Student: The target is a bacterial DUF2442 domain-containing protein, possibly just one domain of it: MLLDVVKVTPSEHRWLVLDFENGEKRCFDMRPLLDQKPWDRIKSATLFERVFIENGTVAWPGNIDIAPETLYDLSVPVPS

The starting binder is a nanobody of 123 residues: QLQLVESGGGLVQAGGSLRLSCTASGFTFTMGWFRQGPGKEREFVASIFWPGGDENYADSVKGRFTISRDNAKNTLYLQMNSLKSEDTAVYYCAASSTPISLSPGSPRSYDYWGKGTRVTVSS

Folding the sequences together gives this model.
Amino acid sequence: MLLDVVKVTPSEHRWLVLDFENGEKRCFDMRPLLDQKPWDRIKSATLFERVFIENGTVAWPGNIDIAPETLYDLSVPVPS
Amino acid sequence: QLQLVESGGGLVQAGGSLRLSCTASGFTFTMGWFRQGPGKEREFVASIFWPGGDENYADSVKGRFTISRDNAKNTLYLQMNSLKSEDTAVYYCAASSTPISLSPGSPRSYDYWGKGTRVTVSS
Repeated sequence: MLLDVVKVTPSEHRWLVLDFENGEKRCFDMRPLLDQKPWDRIKSATLFERVFIENGTVAWPGNIDIAPETLYDLSVPVPS
Repeated sequence: QLQLVESGGGLVQAGGSLRLSCTASGFTFTMGWFRQGPGKEREFVASIFWPGGDENYADSVKGRFTISRDNAKNTLYLQMNSLKSEDTAVYYCAASSTPISLSPGSPRSYDYWGKGTRVTVSS
């Protein structure tokens, strides 16, 4: 089953807090990606913080996004 | 209602060491230590991020203080070495129940606070 991201909150140290459509909340470390294209274009705090939800996943201005399965598979669950 | 309880404060001679503890009654995102000296405003000391564990320190304590947390015990620590009279203060444990959207050095970033533990450094 493909899971959409329904909410994203930027956090300290270039982490993202993600709410998935199934009700799970998870944290994703964006730092390993920020040295790779195209995410190297959002390294600055100002640009990183402009994250939003588009088409069921995380996106930034400039047509920069991440696959939702990458976000799910590489994130850690927030304890309930 | 998340509760934070500090311990480990006391009287110590300059150059000495103390270890503060803070036990949380449940899960927290970022935790931090703030302090308020006599006649001063509350100031940031250190914070530690969850889940990555990244640490932040005020310049005045870098190299002398070490923050850590034990997530299994919901306990935050502050190891204070090479204490100076300027470190005399009430030390407060702080925690955020949500991801911090402001600076970890801002008291406004934290929605839960302990009652504090007093540290007195004598010369």

How does it sit on the target?

Tutor: All the structures and outcomes here are computed predictions, not measurements. Numbering runs sequentially along each chain, with no antibody scheme. In the binder's first loop, CDR1, Phe27 rests on target Val78 and Pro79, Phe29 touches Val78, and Thr30 hydrogen-bonds to Glu12. In CDR2, Phe49 lies against target Glu12, His13 and Trp15, Trp50 against Val78 and Pro79, and Pro51 against Trp15, Cys27 and Val76. Binder Asp54 touches target His13 and forms a salt bridge with Arg31. In CDR3, Pro99 meets target Val17, while Ile100 and Pro104 meet Glu12.

Student: Binder Phe49 lies against target Glu12, His13 and Trp15. What happens to binding in the Phe49Trp design?

Tutor: It is predicted to go down, so the start remains the incumbent, the best design so far. The variant has no reliable pose from which to read new contacts. The larger indole may not fit where the phenyl ring does.

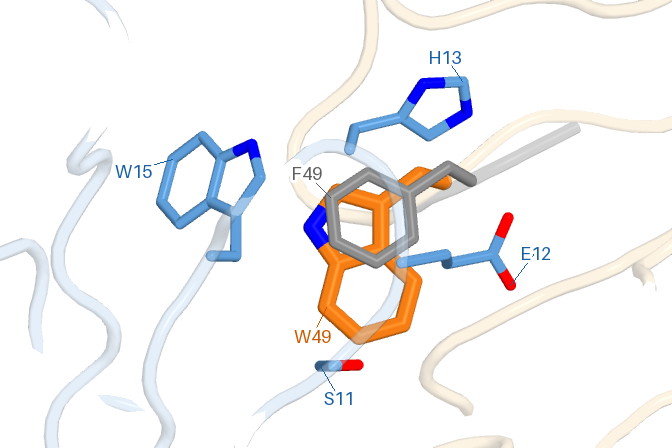
Phe49Trp beside target Glu12, His13 and Trp15, with the old side chain gray, the new one orange and target residues blue. These views use one predicted model apiece and draw its polar contacts as dashes; the text follows the consensus of the predictions, so the two can differ.

Student: Would ordering Phe49Ser, with a small polar group facing those same residues, give me a better binder?

Tutor: No, a worse one is predicted, and its placement is uncertain. Serine probably gives up the broad surface that the ring offers to target His13 and Trp15.

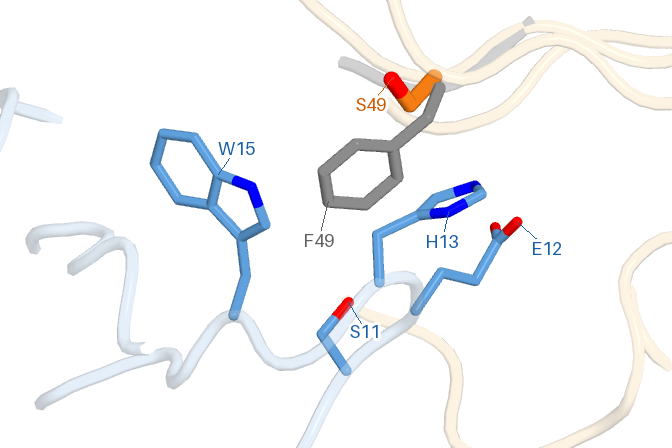
Phe49Ser laid onto the earlier design's pose, near target Glu12, His13 and Trp15.

Student: Binder Pro51 nestles against target Trp15, Cys27 and Val76. Is Pro51Ser tolerated without loss of affinity?

Tutor: No, predicted affinity falls. Serine's contacts are unresolved, but a hydroxyl seems a poor match for this largely nonpolar patch, and the loop may miss proline's rigidity.

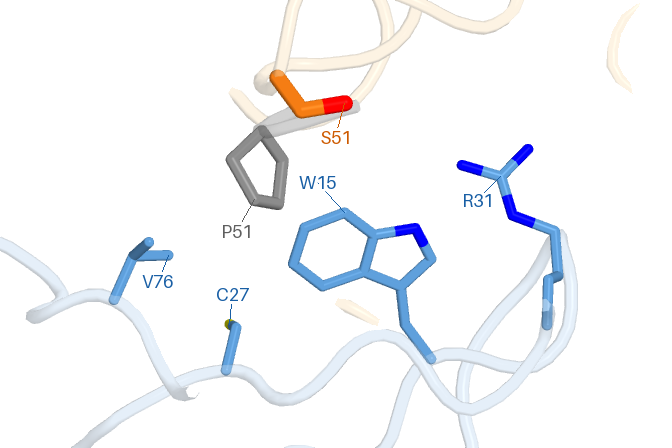
Pro51Ser with target Trp15, Cys27, Arg31 and Val76.

Student: Binder Thr30 hydrogen-bonds to target Glu12. Is Thr30Asn expected to keep, gain or lose binding?

Tutor: It is expected to lose binding, and no dependable pose emerges. Asparagine can also donate a hydrogen bond, but its different reach and shape may suit this spot less well.

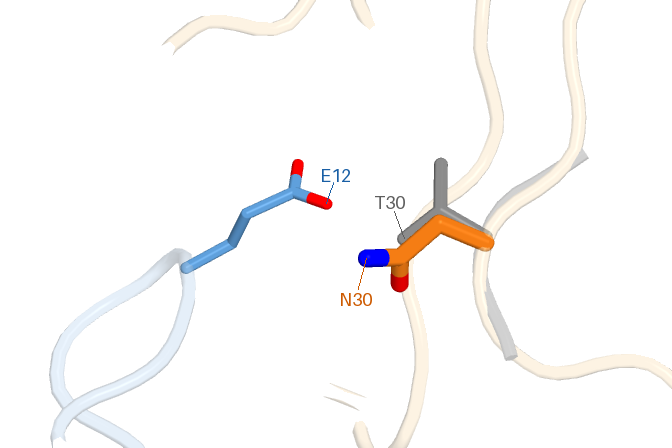
Thr30Asn laid onto the earlier design's pose, near target Glu12.

Student: Binder Phe27 rests on target Val78 and Pro79. What happens with Phe27Val?

Tutor: Modelled binding goes down, with no trustworthy picture of the new contacts. Valine is still hydrophobic, but may be too short to reach that pair or to support the loop.

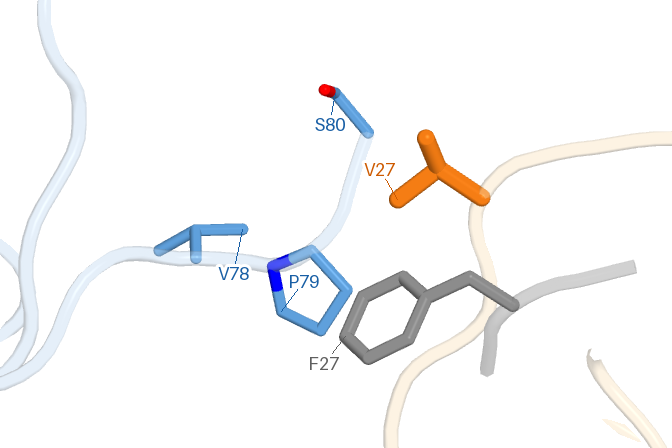
Phe27Val with target Val78, Pro79 and Ser80.

Student: Binder Gly52, in CDR2, only grazes target Trp15. Would Gly52Phe give me a better binder?

Tutor: No, the prediction is a worse binder, without a settled pose. There may be no room for a ring, or the turn may need backbone angles that glycine adopts most easily.

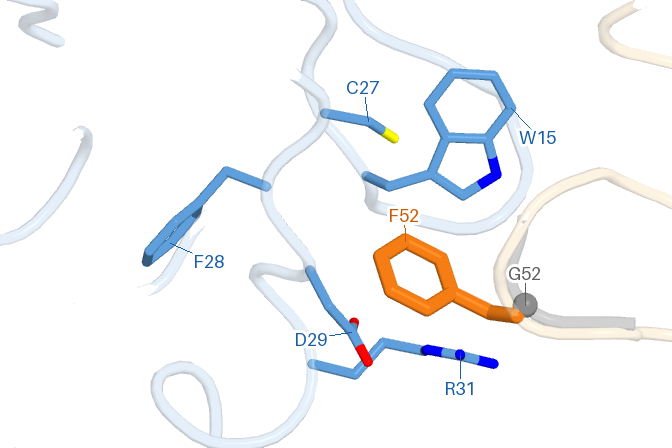
Gly52Phe with target Trp15, Cys27, Phe28, Asp29 and Arg31.

Student: Binder Ser103, in CDR3, makes no consistent contact with the target. Is Ser103Gly tolerated?

Tutor: Yes, and predicted affinity even improves. This design becomes the incumbent, so the swap carries forward. Glycine makes no consistent contact either, which leaves the gain unexplained by contacts. Perhaps its flexible backbone lets the loop settle more comfortably.

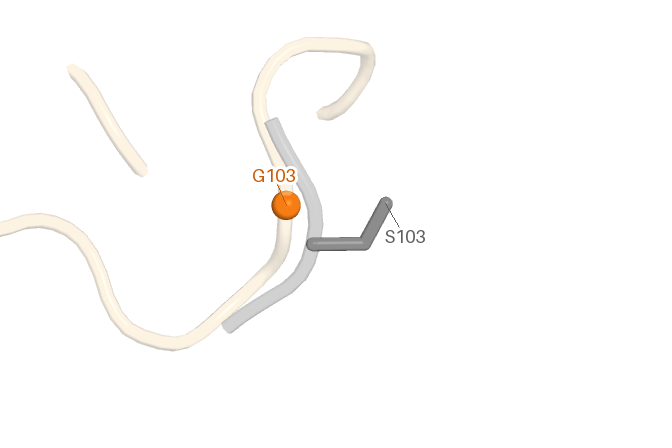
Ser103Gly, with no target residue close enough to draw.

Student: Binder Asp54 touches target His13 and pairs with Arg31. Should Asp54Gly keep, gain or lose binding?

Tutor: It is predicted to lose a great deal against the incumbent, and cannot be placed with confidence. Removing the carboxylate rules out the salt bridge, which is the likely cost.

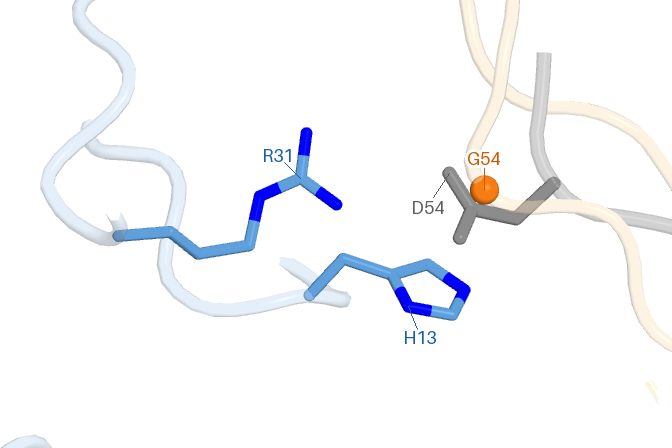
Asp54Gly with target His13 and Arg31.

Student: With Gly103 in place, binder Phe49 still meets target Glu12, His13 and Trp15. What does Phe49Ser do in this background?

Tutor: Predicted binding goes down again, and the pose is again uncertain. The change in CDR3 apparently does not make the ring dispensable.

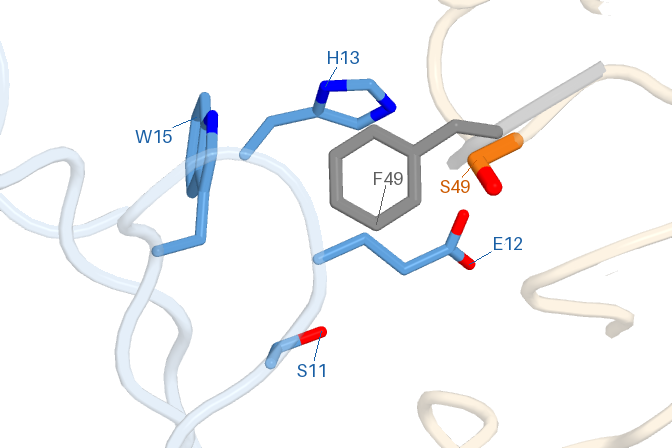
Phe49Ser overlaid on the earlier design's pose, with target Ser11, Glu12, His13 and Trp15.

Student: Would ordering Asp54His, changing the binder's partner for target His13 and Arg31, improve on what I have?

Tutor: No, it is predicted to be a far worse binder, with no clear pose. Histidine is bulkier and lacks the negative charge, so it probably cannot replace aspartate opposite the arginine.

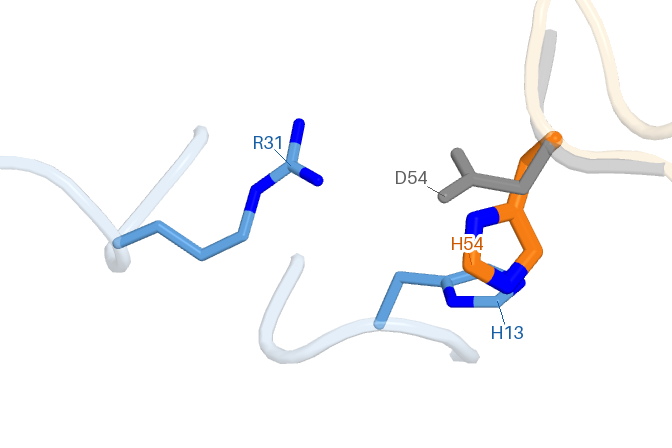
Asp54His laid onto the earlier design's pose, near target His13 and Arg31.

Student: In the incumbent, binder Pro104 only brushes target Glu12. Is Pro104Tyr tolerated without loss of affinity?

Tutor: No, computed affinity drops. No reliable contacts are available to explain it, though a bulky aromatic ring may be hard to accommodate here.

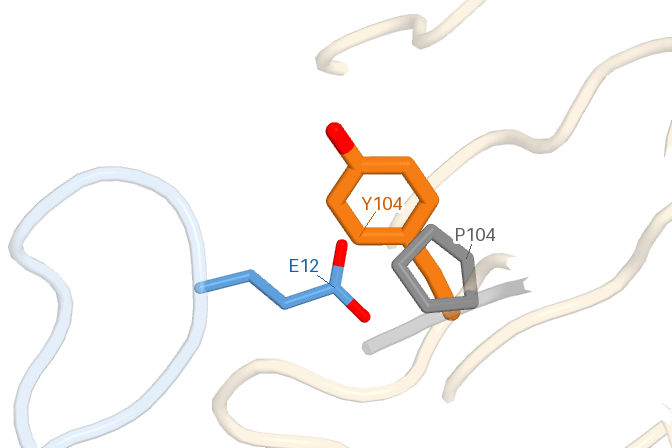
Pro104Tyr with target Glu12.

Student: Back at binder Asp54, beside target His13 and Arg31, is Asp54Pro expected to keep, gain or lose binding?

Tutor: A large loss is expected, and the binding geometry is unresolved. Proline may strain the loop, but the simplest reading is that glycine, histidine and proline all lack the charge that pairs with target Arg31.

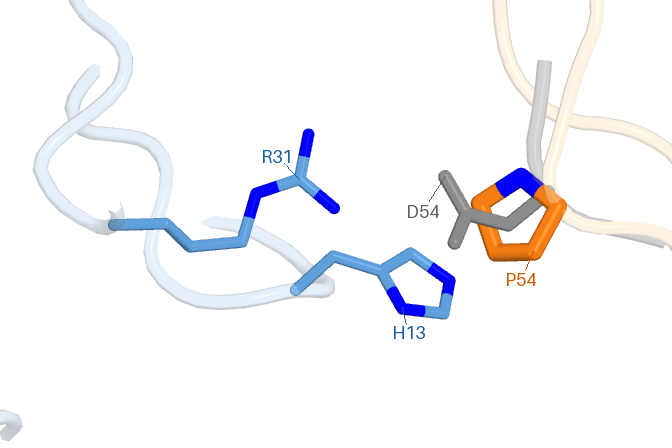
Asp54Pro laid onto the earlier design's pose, near target His13 and Arg31.

Student: What happens when Phe49Trp enlarges the ring facing target Glu12, His13 and Trp15, now that the binder carries Gly103?

Tutor: Binding is predicted to fall here too, with no convincing pose. That suggests the site selects for size and shape, and being aromatic is not enough.

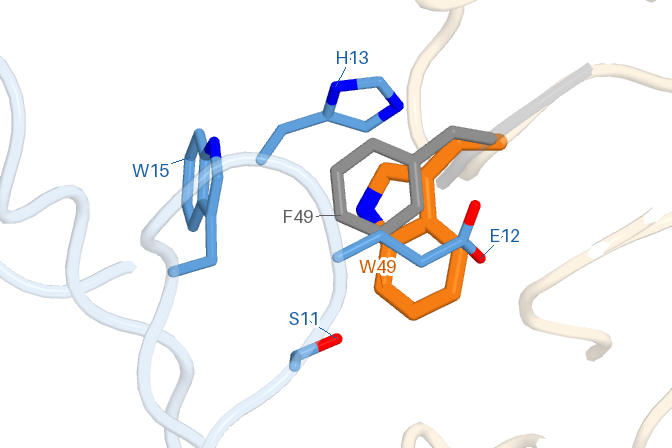
Phe49Trp overlaid on the earlier design's pose, with target Glu12, His13 and Trp15.

Student: Pro51Ile keeps a nonpolar binder residue where proline meets target Trp15, Cys27 and Val76. Would it give me a better binder?

Tutor: No, a far worse one is predicted, and its contacts cannot be read. Since polar serine and nonpolar isoleucine both fall short, proline's compact ring and constrained backbone probably matter more than hydrophobicity alone.

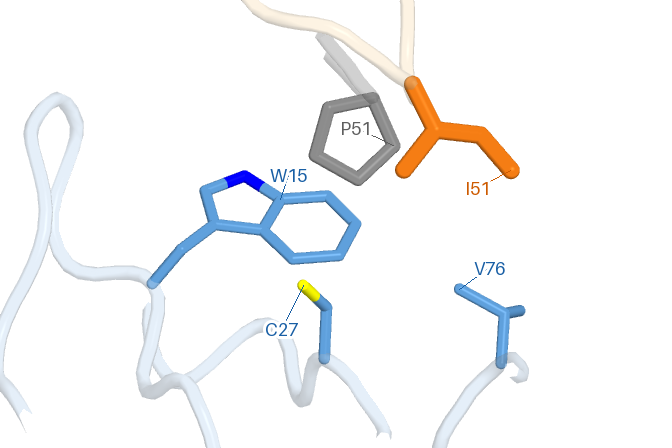
Pro51Ile with target Trp15, Cys27 and Val76.

Student: Phe27Tyr adds a hydroxyl to the binder ring that rests on target Val78 and Pro79. Is that tolerated?

Tutor: No, predicted affinity drops sharply, and no firm pose emerges. The hydroxyl may crowd its neighbors or be buried without a partner. Together with valine's result, this points to a close fit for phenylalanine.

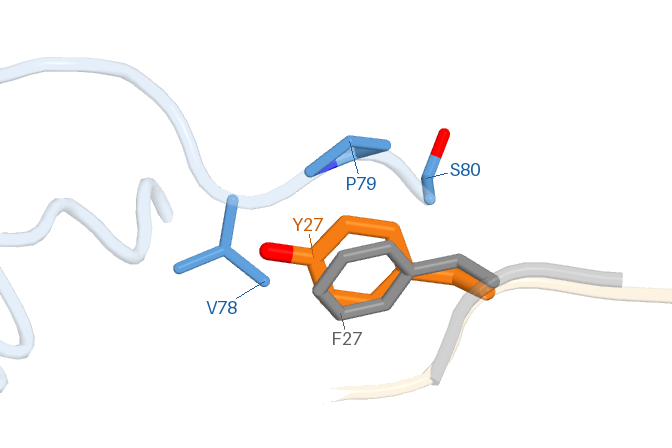
Phe27Tyr laid onto the earlier design's pose, near target Val78, Pro79 and Ser80.

Student: Phe49Thr puts a small branched residue where the binder's ring meets target Glu12, His13 and Trp15. Does it keep, gain or lose binding?

Tutor: It loses heavily in the prediction, with its placement in doubt. Threonine presumably cannot reproduce the ring's flat face. Phenylalanine outranks both the smaller residues and the larger one tried here.

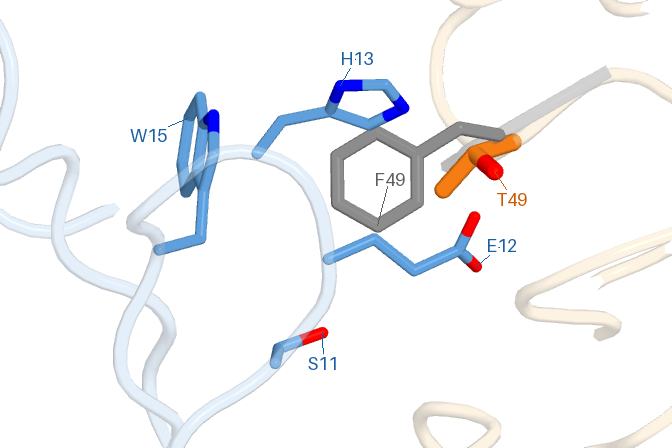
Phe49Thr laid onto the earlier design's pose, near target Glu12, His13 and Trp15.

Student: Binder Pro104 has just that light touch on target Glu12. What happens to binding with Pro104Glu?

Tutor: It is predicted to go up, and the new incumbent carries Ser103Gly+Pro104Glu. Binder Glu104 lies against target Glu12 and hydrogen-bonds to His13. Having two negative charges so close is normally unfavorable, but the new bond may outweigh that, and a slender, flexible side chain may fit where tyrosine does not.

Contacts also shift elsewhere. Binder Phe29 gains target Pro79, and binder Pro99 gains Cys27 and Val78. Meanwhile binder Phe27 loses target Val78, Pro51 loses Val76, and Thr30 loses its hydrogen bond to Glu12. The gain could partly reflect this wider resettling.

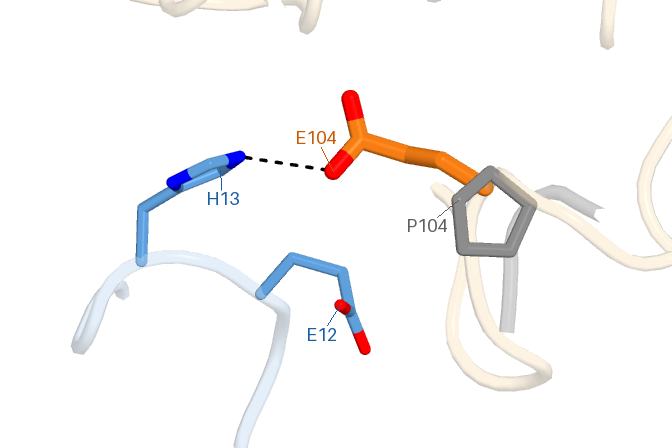
Pro104Glu with target Glu12 and His13.

Student: Binder Thr98, in CDR3, has no lasting contact with the target. Would ordering Thr98Glu give me a better binder than I have now?

Tutor: Yes, a better one is predicted, and it becomes the incumbent. Glu98 just grazes target Lys25. Attraction between the opposite charges is plausible, but no salt bridge appears, and so light a contact does not fully explain the gain.

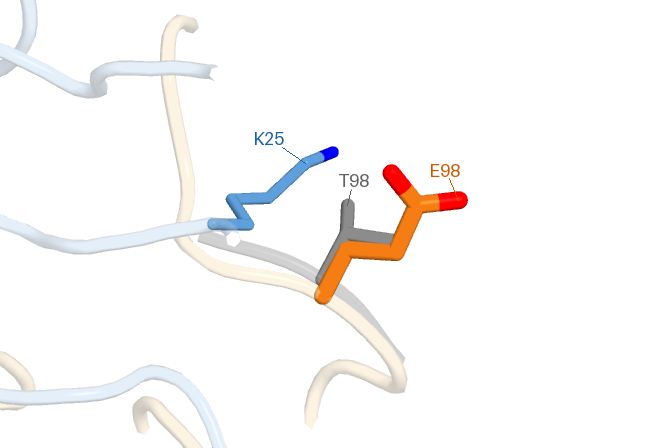
Thr98Glu with target Lys25.

Student: Which design ranks highest overall?

Tutor: The one carrying Thr98Glu+Ser103Gly+Pro104Glu: QLQLVESGGGLVQAGGSLRLSCTASGFTFTMGWFRQGPGKEREFVASIFWPGGDENYADSVKGRFTISRDNAKNTLYLQMNSLKSEDTAVYYCAASSEPISLGEGSPRSYDYWGKGTRVTVSS

It is predicted to bind far better than the start, though confidence in its modelled interface is only moderate. Alongside the side-chain contacts, it has backbone hydrogen bonds linking binder Ile100 to target Ser11 and binder Gly103 to target Glu12.

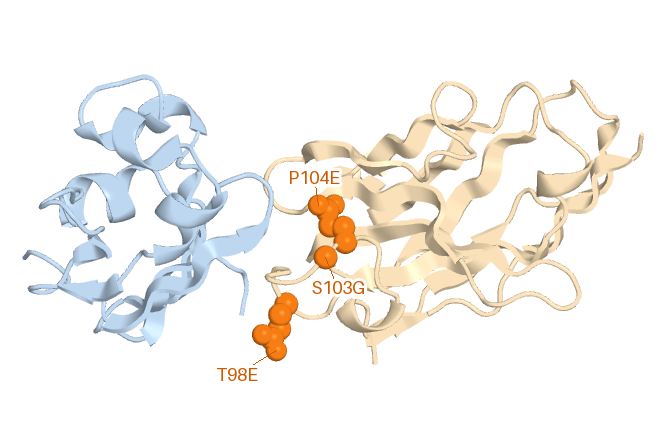
The whole complex, with the target pale blue, the binder pale orange and the swaps Thr98Glu+Ser103Gly+Pro104Glu as orange spheres.

Student: What does this target want from a binder?

Tutor: The predictions favor closely fitting rings on two patches. Binder Phe27, Phe29 and Trp50 together cover target Val78 and Pro79, although no swap tests Phe29 or Trp50. Around target Trp15, they favor phenylalanine at binder position 49, proline at 51 and glycine at 52. Binder Asp54, opposite target Arg31, looks especially important, since every replacement tried brings a large predicted loss.

In CDR3, they favor glycine at 103, glutamate at 104 within reach of target His13, and glutamate at 98 near target Lys25. They argue against resizing the binder's rings at 27 and 49, even by a hydroxyl at 27, replacing Pro51, or removing the charge at 54. Bulky aromatics at 52 or 104 are also disfavored, as is asparagine at 30, at least in the starting design.